Student: The target is a bacterial glyoxalase family protein with this sequence: MHFWWRKELEPPILNLLTDKPYTINMIYIEHIALNVRDLEGAKLFFCKYFGGMANEGYHNPKTGLHSYFITFGQGPRLEIMNWGDDMPHGNKDRHADGYQHISMSVGSREKVDEMTALLVADGYSCVNGPRYTGDGAYESVVLLPGGEEIELTV

The starting design is a 65-residue minibinder: QSPFARAFDAIDDDEGKRRILRLMSYTAISNGSESAVEALEKTIREHPRFREEGEELLARVRRSQ

Computed backbone of the complex, before any changes:
């Protein structure tokens, strides 16, 4: 009994972030943003395969930005953005510094397998897995047409 | 039934089905799972239309053992 109480209270900052969701000292990832060449295609991809709910979108005529926020239940949101035809092309080397992938929990190993198979059947590239990783996760990696890495995990 | 086999059965498109067979062979090689090999063998046996490619994939899997 005593060890249960101490373990829950020992991580001081993380416990404050997780144990008291109504406090102002909760910091969490609210969203991650992704520049994509095909904005409407990316929106449809996340909505179709991952059950995402897209907002109405936003357009800034001064900058040429078009964007959507996509929600997946109560977790962090995904922002997808396109800056118009003149948007620079990114470095597609997967070992280049920068944001490398987005990981989507799909709930089970069976869902990782099934969803990966359906994505592959529809013509998306799977570049890794489904497999167990060296640290014991079960995952696959598929690509958006622009080469953005989307990881499916448990 | 294997999740890969369920996806295979759900797809109407023959190119999509071939992509799933290739994925099944890759996972059988990569994971070394007997159940993955059995799922691939069963799918090929039940779908003679894909036998030529299926047997080539099985040969690759068996060489990896």
């Amino acid at each position: 009994m005593h060890f249960w109480w101490r373990k829950e209270l020992e991580p001081p900052i993380l416990n404050l972030l997780t144990d008291k969701p109504y406090t102002i000292n909760m910091i969490y990832i609210e969203h991650i943003a992704l520049n994509v060449r095909d904005l409407e295609g990316a929106k449809l991809f996340f909505c179709k395969y991952f059950g995402g709910m897209a907002n109405e979108g936003y357009h800034n005529p001064k900058t040429g930005l078009h964007s959507y926020f996509i929600t997946f239940g109560q977790g962090p949101r995904l922002e997808i953005m396109n800056w118009g035809d003149d948007m620079p092309h990114g470095n597609k080397d997967r070992h280049a510094d920068g944001y490398q992938h987005i990981s989507m929990s799909v709930g089970s190993r069976e869902k990782v397998d099934e969803m990966t198979a359906l994505l592959v059947a529809d013509g998306y590239s799977c570049v890794n897995g489904p497999r167990y990783t060296g640290d014991g996760a079960y995952e696959s990696v598929v690509l958006l047409p622009g080469g953005e890495e989307i990881e499916l995990t448990v | 039934q294997s999740p890969f086999a369920r996806a295979f059965d759900a797809i109407d498109d023959d190119e999509g089905k071939r992509r799933i067979l290739r994925l099944m062979s890759y996972t059988a090689i990569s994971n070394g799972s007997e159940s993955a090999v059995e799922a691939l063998e069963k799918t090929i046996r039940e779908h003679p239309r894909f036998r030529e490619e299926g047997e080539e994939l099985l040969a690759r899997v068996r060489r990896s053992q």

Where does it sit?

Tutor: Mostly along a target helix that runs from the charged Arg109, Glu110, Asp113 and Glu114 to Thr116, Ala117, Leu118, Val120 and Ala121. The site also takes in Asp122, the loop residues Gly123, Gly129 and Pro130, and Arg131 on a strand. All structures and outcomes here are computed, not measured.

Student: The first mutant is Phe4His, in the binder's first helix, where Phe4 lies against the target's Asp113 and Pro130. How does it fare?

Tutor: It ranks far worse than the start and cannot be placed reliably on the target. The smaller, more polar ring probably makes a poor cover for Pro130.

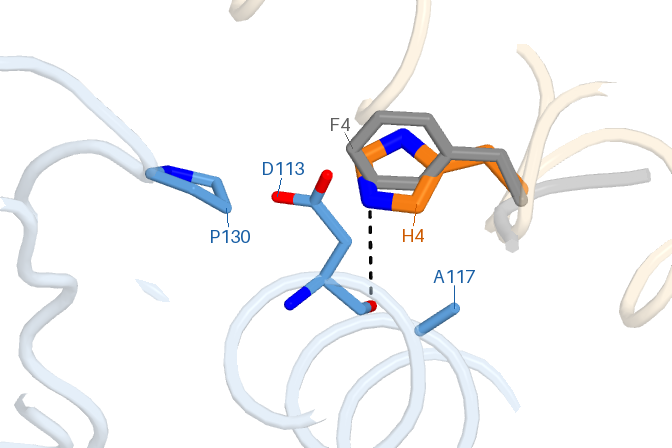
Phe4His near the target's Asp113, Ala117 and Pro130, with the old side chain gray, the new one orange and target residues blue. These views use one predicted model apiece and draw its polar contacts as dashes; the text follows the consensus of the predictions, so the two can differ.

Student: In the binder's second helix, Asn31 hydrogen-bonds to the backbone of the target's Pro130. What about Asn31Gln?

Tutor: The ranking is about level. The longer amide keeps that bond and adds one to the target's Tyr138, perhaps offset by the cost of ordering a more flexible side chain. Asn31 stays.

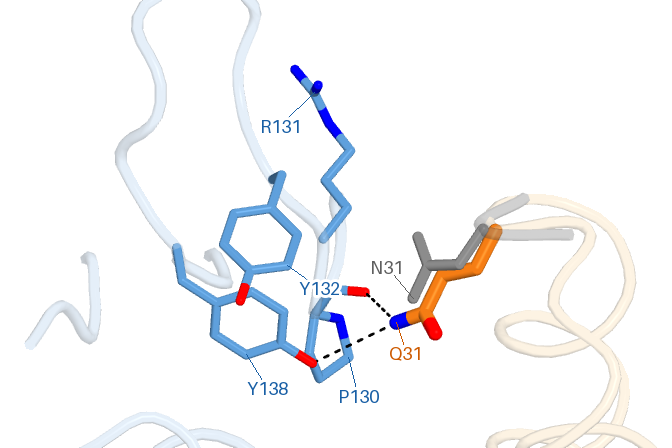
Asn31Gln with the target's Pro130, Arg131, Tyr132 and Tyr138.

Student: Tyr26, in the same helix, rests on the target's Gly129. And Tyr26Asn?

Tutor: There is no appreciable change, so we keep the starting design. Asn26 makes no lasting contact with the target, which suggests that the ring was contributing little.

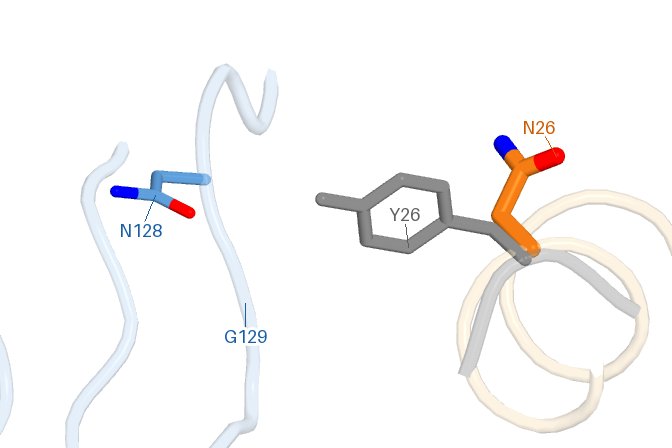
Tyr26Asn beside the target's Asn128 and Gly129.

Student: Next is Arg6Met with Ser30Asp. The binder's Arg6 forms a salt bridge with the target's Glu114, while Ser30 has no steady partner there.

Tutor: That mutant ranks far worse, and its placement is uncertain. Methionine cannot form the salt bridge, and both replacements make the binder more negative against a partly acidic site. Either could be responsible.

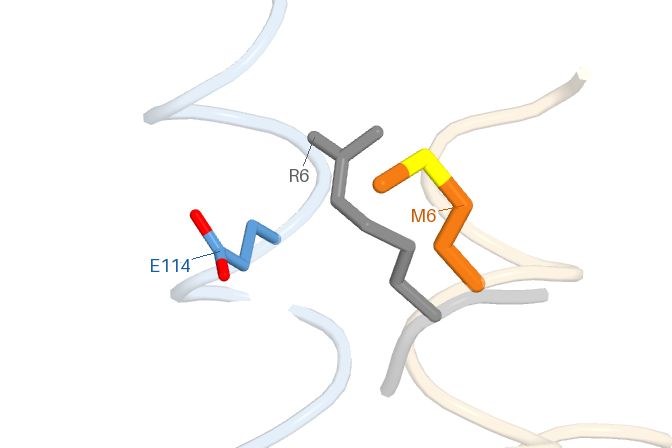
Arg6Met and the target's Glu114.

Student: Pro3, near the binder's N-terminus, sits against the target's Glu110, Asp113 and Glu114. What does Pro3Gly do?

Tutor: It is predicted to bind more tightly and becomes the incumbent. Gly3 only grazes those acids, but the binder's Phe4 now reaches the target's Ala117 and Arg6 settles against Glu114, while Tyr26 leaves Gly129. Removing the ring may let the first helix seat more closely.

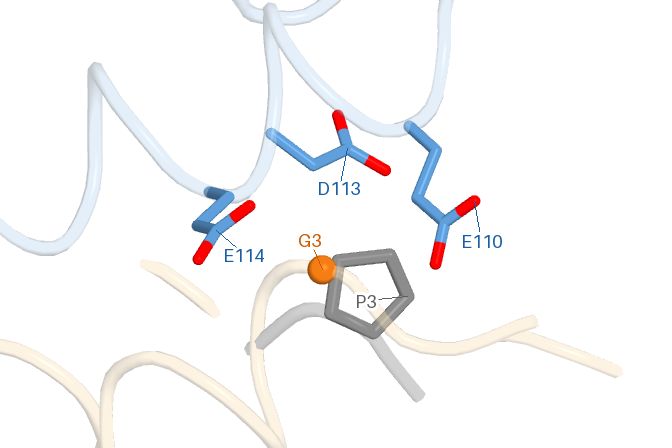
Pro3Gly facing the target's Glu110, Asp113 and Glu114.

Student: Then Gly3Phe, where the glycine only brushes those acids?

Tutor: It ranks far worse than the incumbent, with no dependable docked structure. A bulky, nonpolar ring would probably crowd the carboxylates and shut them off from water.

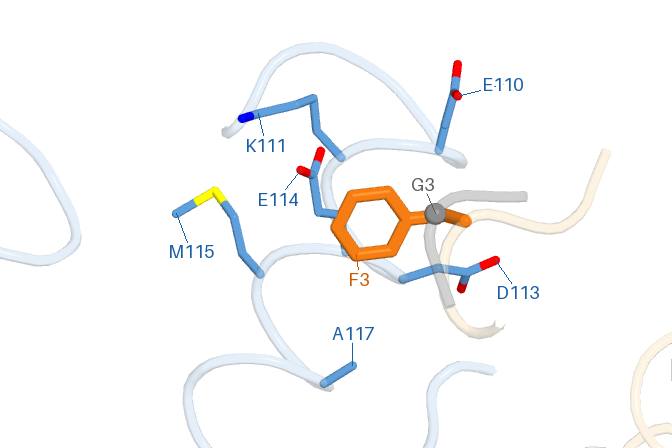
Gly3Phe laid onto the earlier design's pose, with the target's Glu110, Lys111, Asp113, Glu114, Met115 and Ala117.

Student: Ile11, in the loop after the binder's first helix, touches the target's Leu118 and Ala121. How about Ile11Met?

Tutor: The prediction is weaker binding. Met11 keeps Ala121 but loses Leu118. A flexible, unbranched chain may fit this spot less snugly than a branched one.

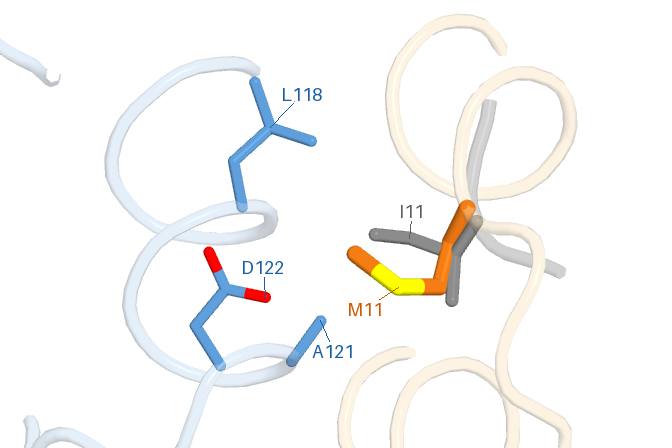
Ile11Met near the target's Leu118, Ala121 and Asp122.

Student: What if Gly3Ala comes with Ser30Ala? Gly3 skims the acidic patch, and Ser30 has no regular target contact.

Tutor: The pair ranks far worse. Ala3 meets the target's Asp113 and Glu114, Ala30 meets Arg131, and the binder's Tyr26 hydrogen-bonds to Asn128 and the Gly129 backbone. Meanwhile, Arg6 stops packing against Glu114, and Ala7 loses Ala117 and Leu118. The binder seems to tip away from the target helix, though neither replacement can be singled out.

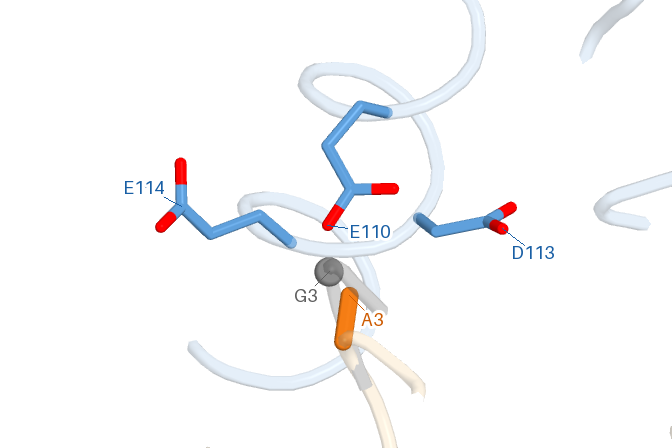
Gly3Ala with the target's Glu110, Asp113 and Glu114.

Student: Arg19, in the binder's second helix, lies across the target's Val120, Ala121 and Gly123 and hydrogen-bonds to the Ala121 backbone. What happens with Arg19Ile?

Tutor: It is predicted to bind much more weakly. Ile19 touches only Val120, and the binder's Ala7 loses Ala117. Arginine probably caps a free carbonyl at the end of the target helix, which isoleucine cannot do.

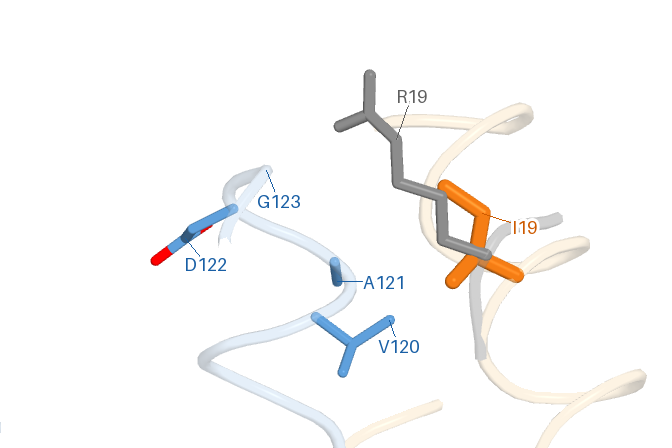
Arg19Ile by the target's Val120, Ala121, Asp122 and Gly123.

Student: Now Ile11Val with Ser35Asp. Ile11 contacts Leu118 and Ala121, while Ser35, in the binder's third helix, has no stable hold on the target.

Tutor: This mutant ranks better, and both replacements enter the incumbent. Val11 touches just Ala121, and Asp35 has no steady partner, so the contacts don't explain the gain or show which replacement supplies it. Valine loses Leu118 just as methionine does, so that contact appears dispensable.

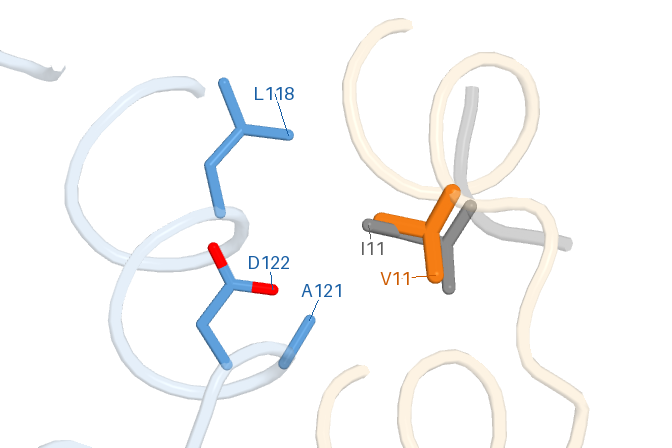
Ile11Val near the target's Leu118, Ala121 and Asp122.

Student: And Phe4Met with Val11Ser? Phe4 covers the target's Asp113 and Pro130, and Val11 sits on Ala121.

Tutor: Together they rank worse. Met4 contacts Asp113, Ala117 and Pro130, but Ser11 hardly reaches Ala121. The binder's Arg6 and Ala7 no longer pack against Glu114, and Leu23 slips off Val120. Losing the rigid ring, the nonpolar loop contact or both may loosen the fit.

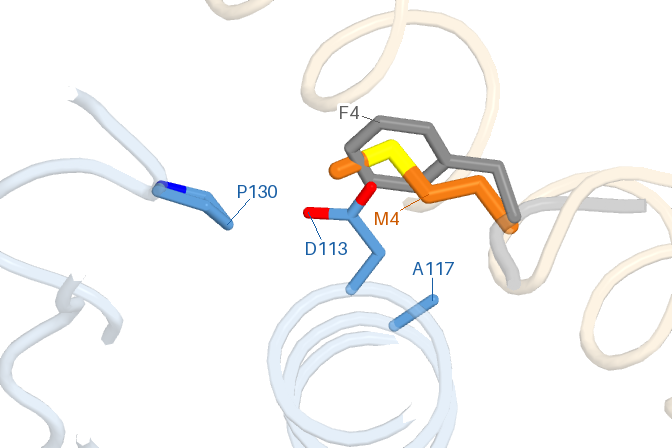
Phe4Met with the target's Asp113, Ala117 and Pro130.

Student: Leu23, in the binder's second helix, nestles against the target's Thr116, Ala117 and Val120. What does Leu23Tyr give?

Tutor: Weaker predicted binding. Tyr23 keeps those contacts, adds Cys126 and Pro130, and hydrogen-bonds to the Gly129 backbone. However, the binder's Phe4 loses Pro130, and Asp35 comes near the like-charged Asp113. The larger side chain seems to gain its contacts at the expense of Phe4.

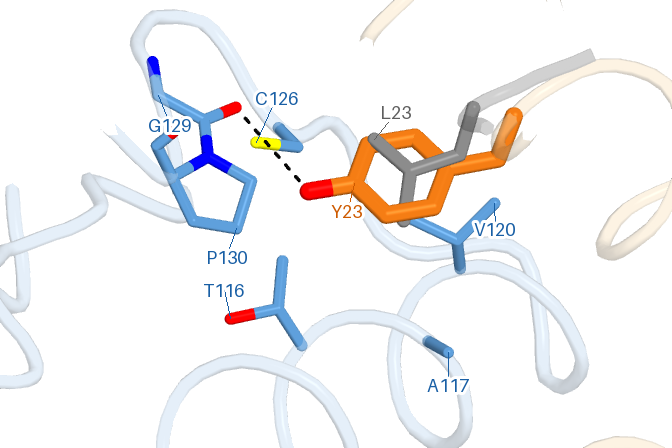
Leu23Tyr among the target's Thr116, Ala117, Val120, Cys126, Gly129 and Pro130.

Student: What about Phe4Asn, again replacing the ring that meets Asp113 and Pro130?

Tutor: It ranks far worse. Asn4 makes only glancing contact with the target's Asp113, Glu114 and Ala117 and misses Pro130. As with histidine, the likely problem is too little nonpolar surface.

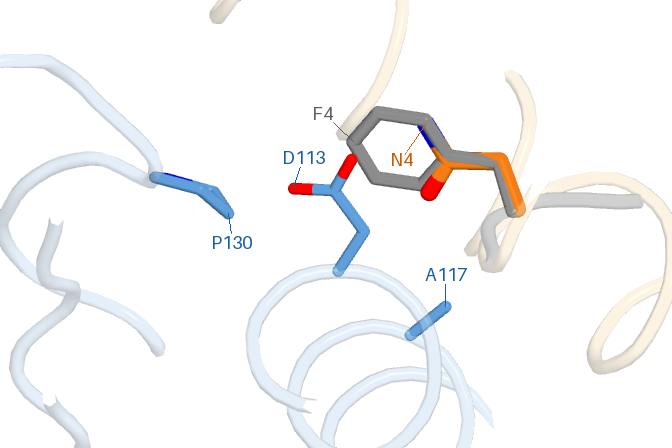
Phe4Asn near the target's Asp113, Ala117 and Pro130.

Student: Gly54, in the binder's fourth helix, has no sustained contact with the target. How does Gly54Ala compare?

Tutor: Tighter binding is predicted, and this becomes the incumbent. Ala54 doesn't engage the target either, and the only new feature is Asp35 approaching the target's Asp113, which should be unfavorable. Alanine suits a helix better than glycine, so it may steady the binder's fold.

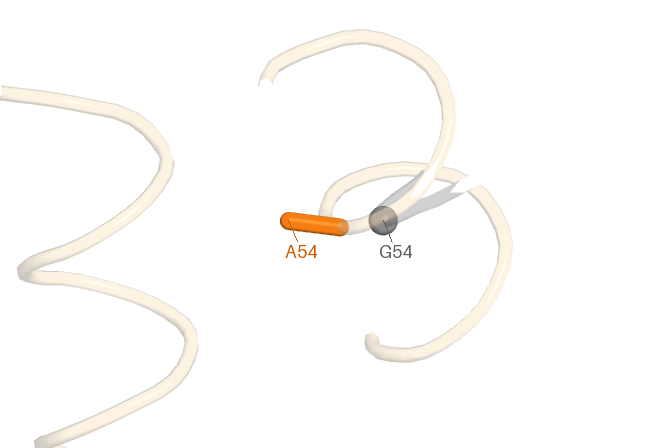
Gly54Ala, with no target residue close enough to be drawn.

Student: Arg19 still spans Val120, Ala121 and Gly123, with its backbone hydrogen bond. And Arg19Phe?

Tutor: That ranks far worse. Phe19 retains only Val120, and the binder's Leu23 loses its own contact with that residue. Bulk apparently cannot stand in for arginine's reach and hydrogen bonding.

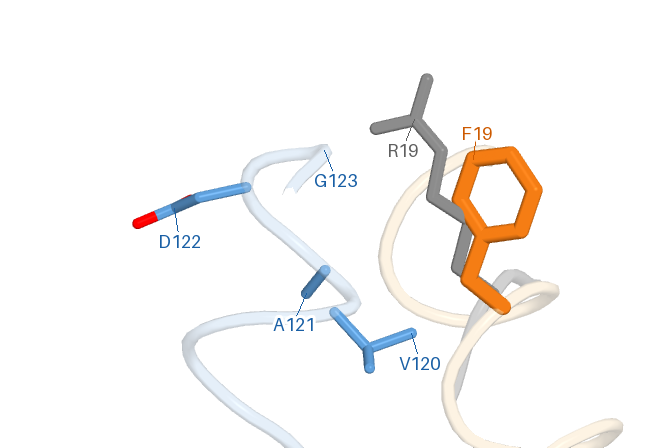
Arg19Phe by the target's Val120, Ala121, Asp122 and Gly123.

Student: What of Phe4Lys with Arg19Ala, replacing both the ring on Asp113 and Pro130 and the arginine bonded to Ala121?

Tutor: Predicted binding is much weaker. Lys4 forms a salt bridge with Asp113 but misses Pro130, Ala19 touches only Val120, and the binder's Arg6 and Ala7 stop packing against Glu114. The new charge pair doesn't make up for the losses, though we cannot divide the damage between the replacements.

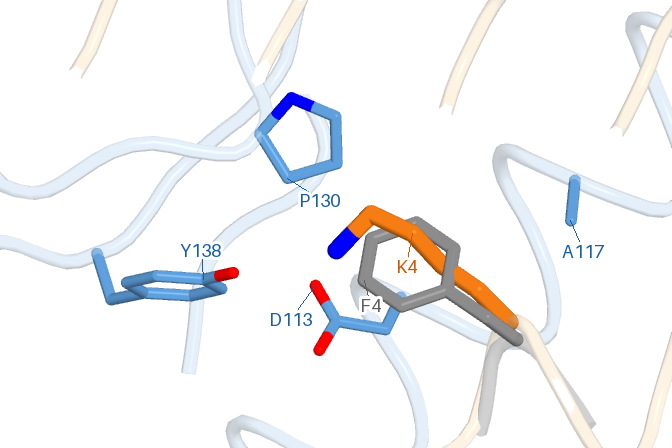
Phe4Lys with the target's Asp113, Ala117, Pro130 and Tyr138.

Student: So which design is best overall?

Tutor: The one carrying Pro3Gly, Ile11Val, Ser35Asp and Gly54Ala. It ranks far better than the start, and its interface is predicted with confidence. In this model, Asp35 forms a salt bridge with the target's Arg109 while remaining near Asp113. Its sequence is: QSGFARAFDAVDDDEGKRRILRLMSYTAISNGSEDAVEALEKTIREHPRFREEAEELLARVRRSQ

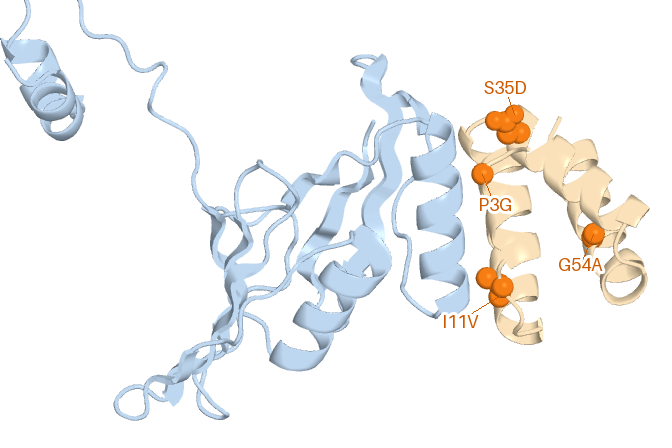
The whole final complex, with the target pale blue, the binder pale orange and side chains that differ from the start as orange spheres.

Student: What does this target want from a binder?

Tutor: The predictions favor two anchors: a large nonpolar ring at binder position 4, over the target's Asp113 and Pro130, and arginine at 19, bonding to the Ala121 backbone. Between them, the binder's Ala7, Ile20 and Leu23 cover the target helix around Ala117, with leucine preferred to tyrosine at 23. Arg6 pairs with Glu114, although its value isn't isolated.

They also favor glycine at 3, facing the acids, a compact branched residue at 11, and alanine at 54, away from the interface. Positions 26 and 31 tolerate some change. The things to avoid are bulk at 3, polar side chains at 4, nonpolar ones at 19, and extra contacts that come at the cost of the main packing.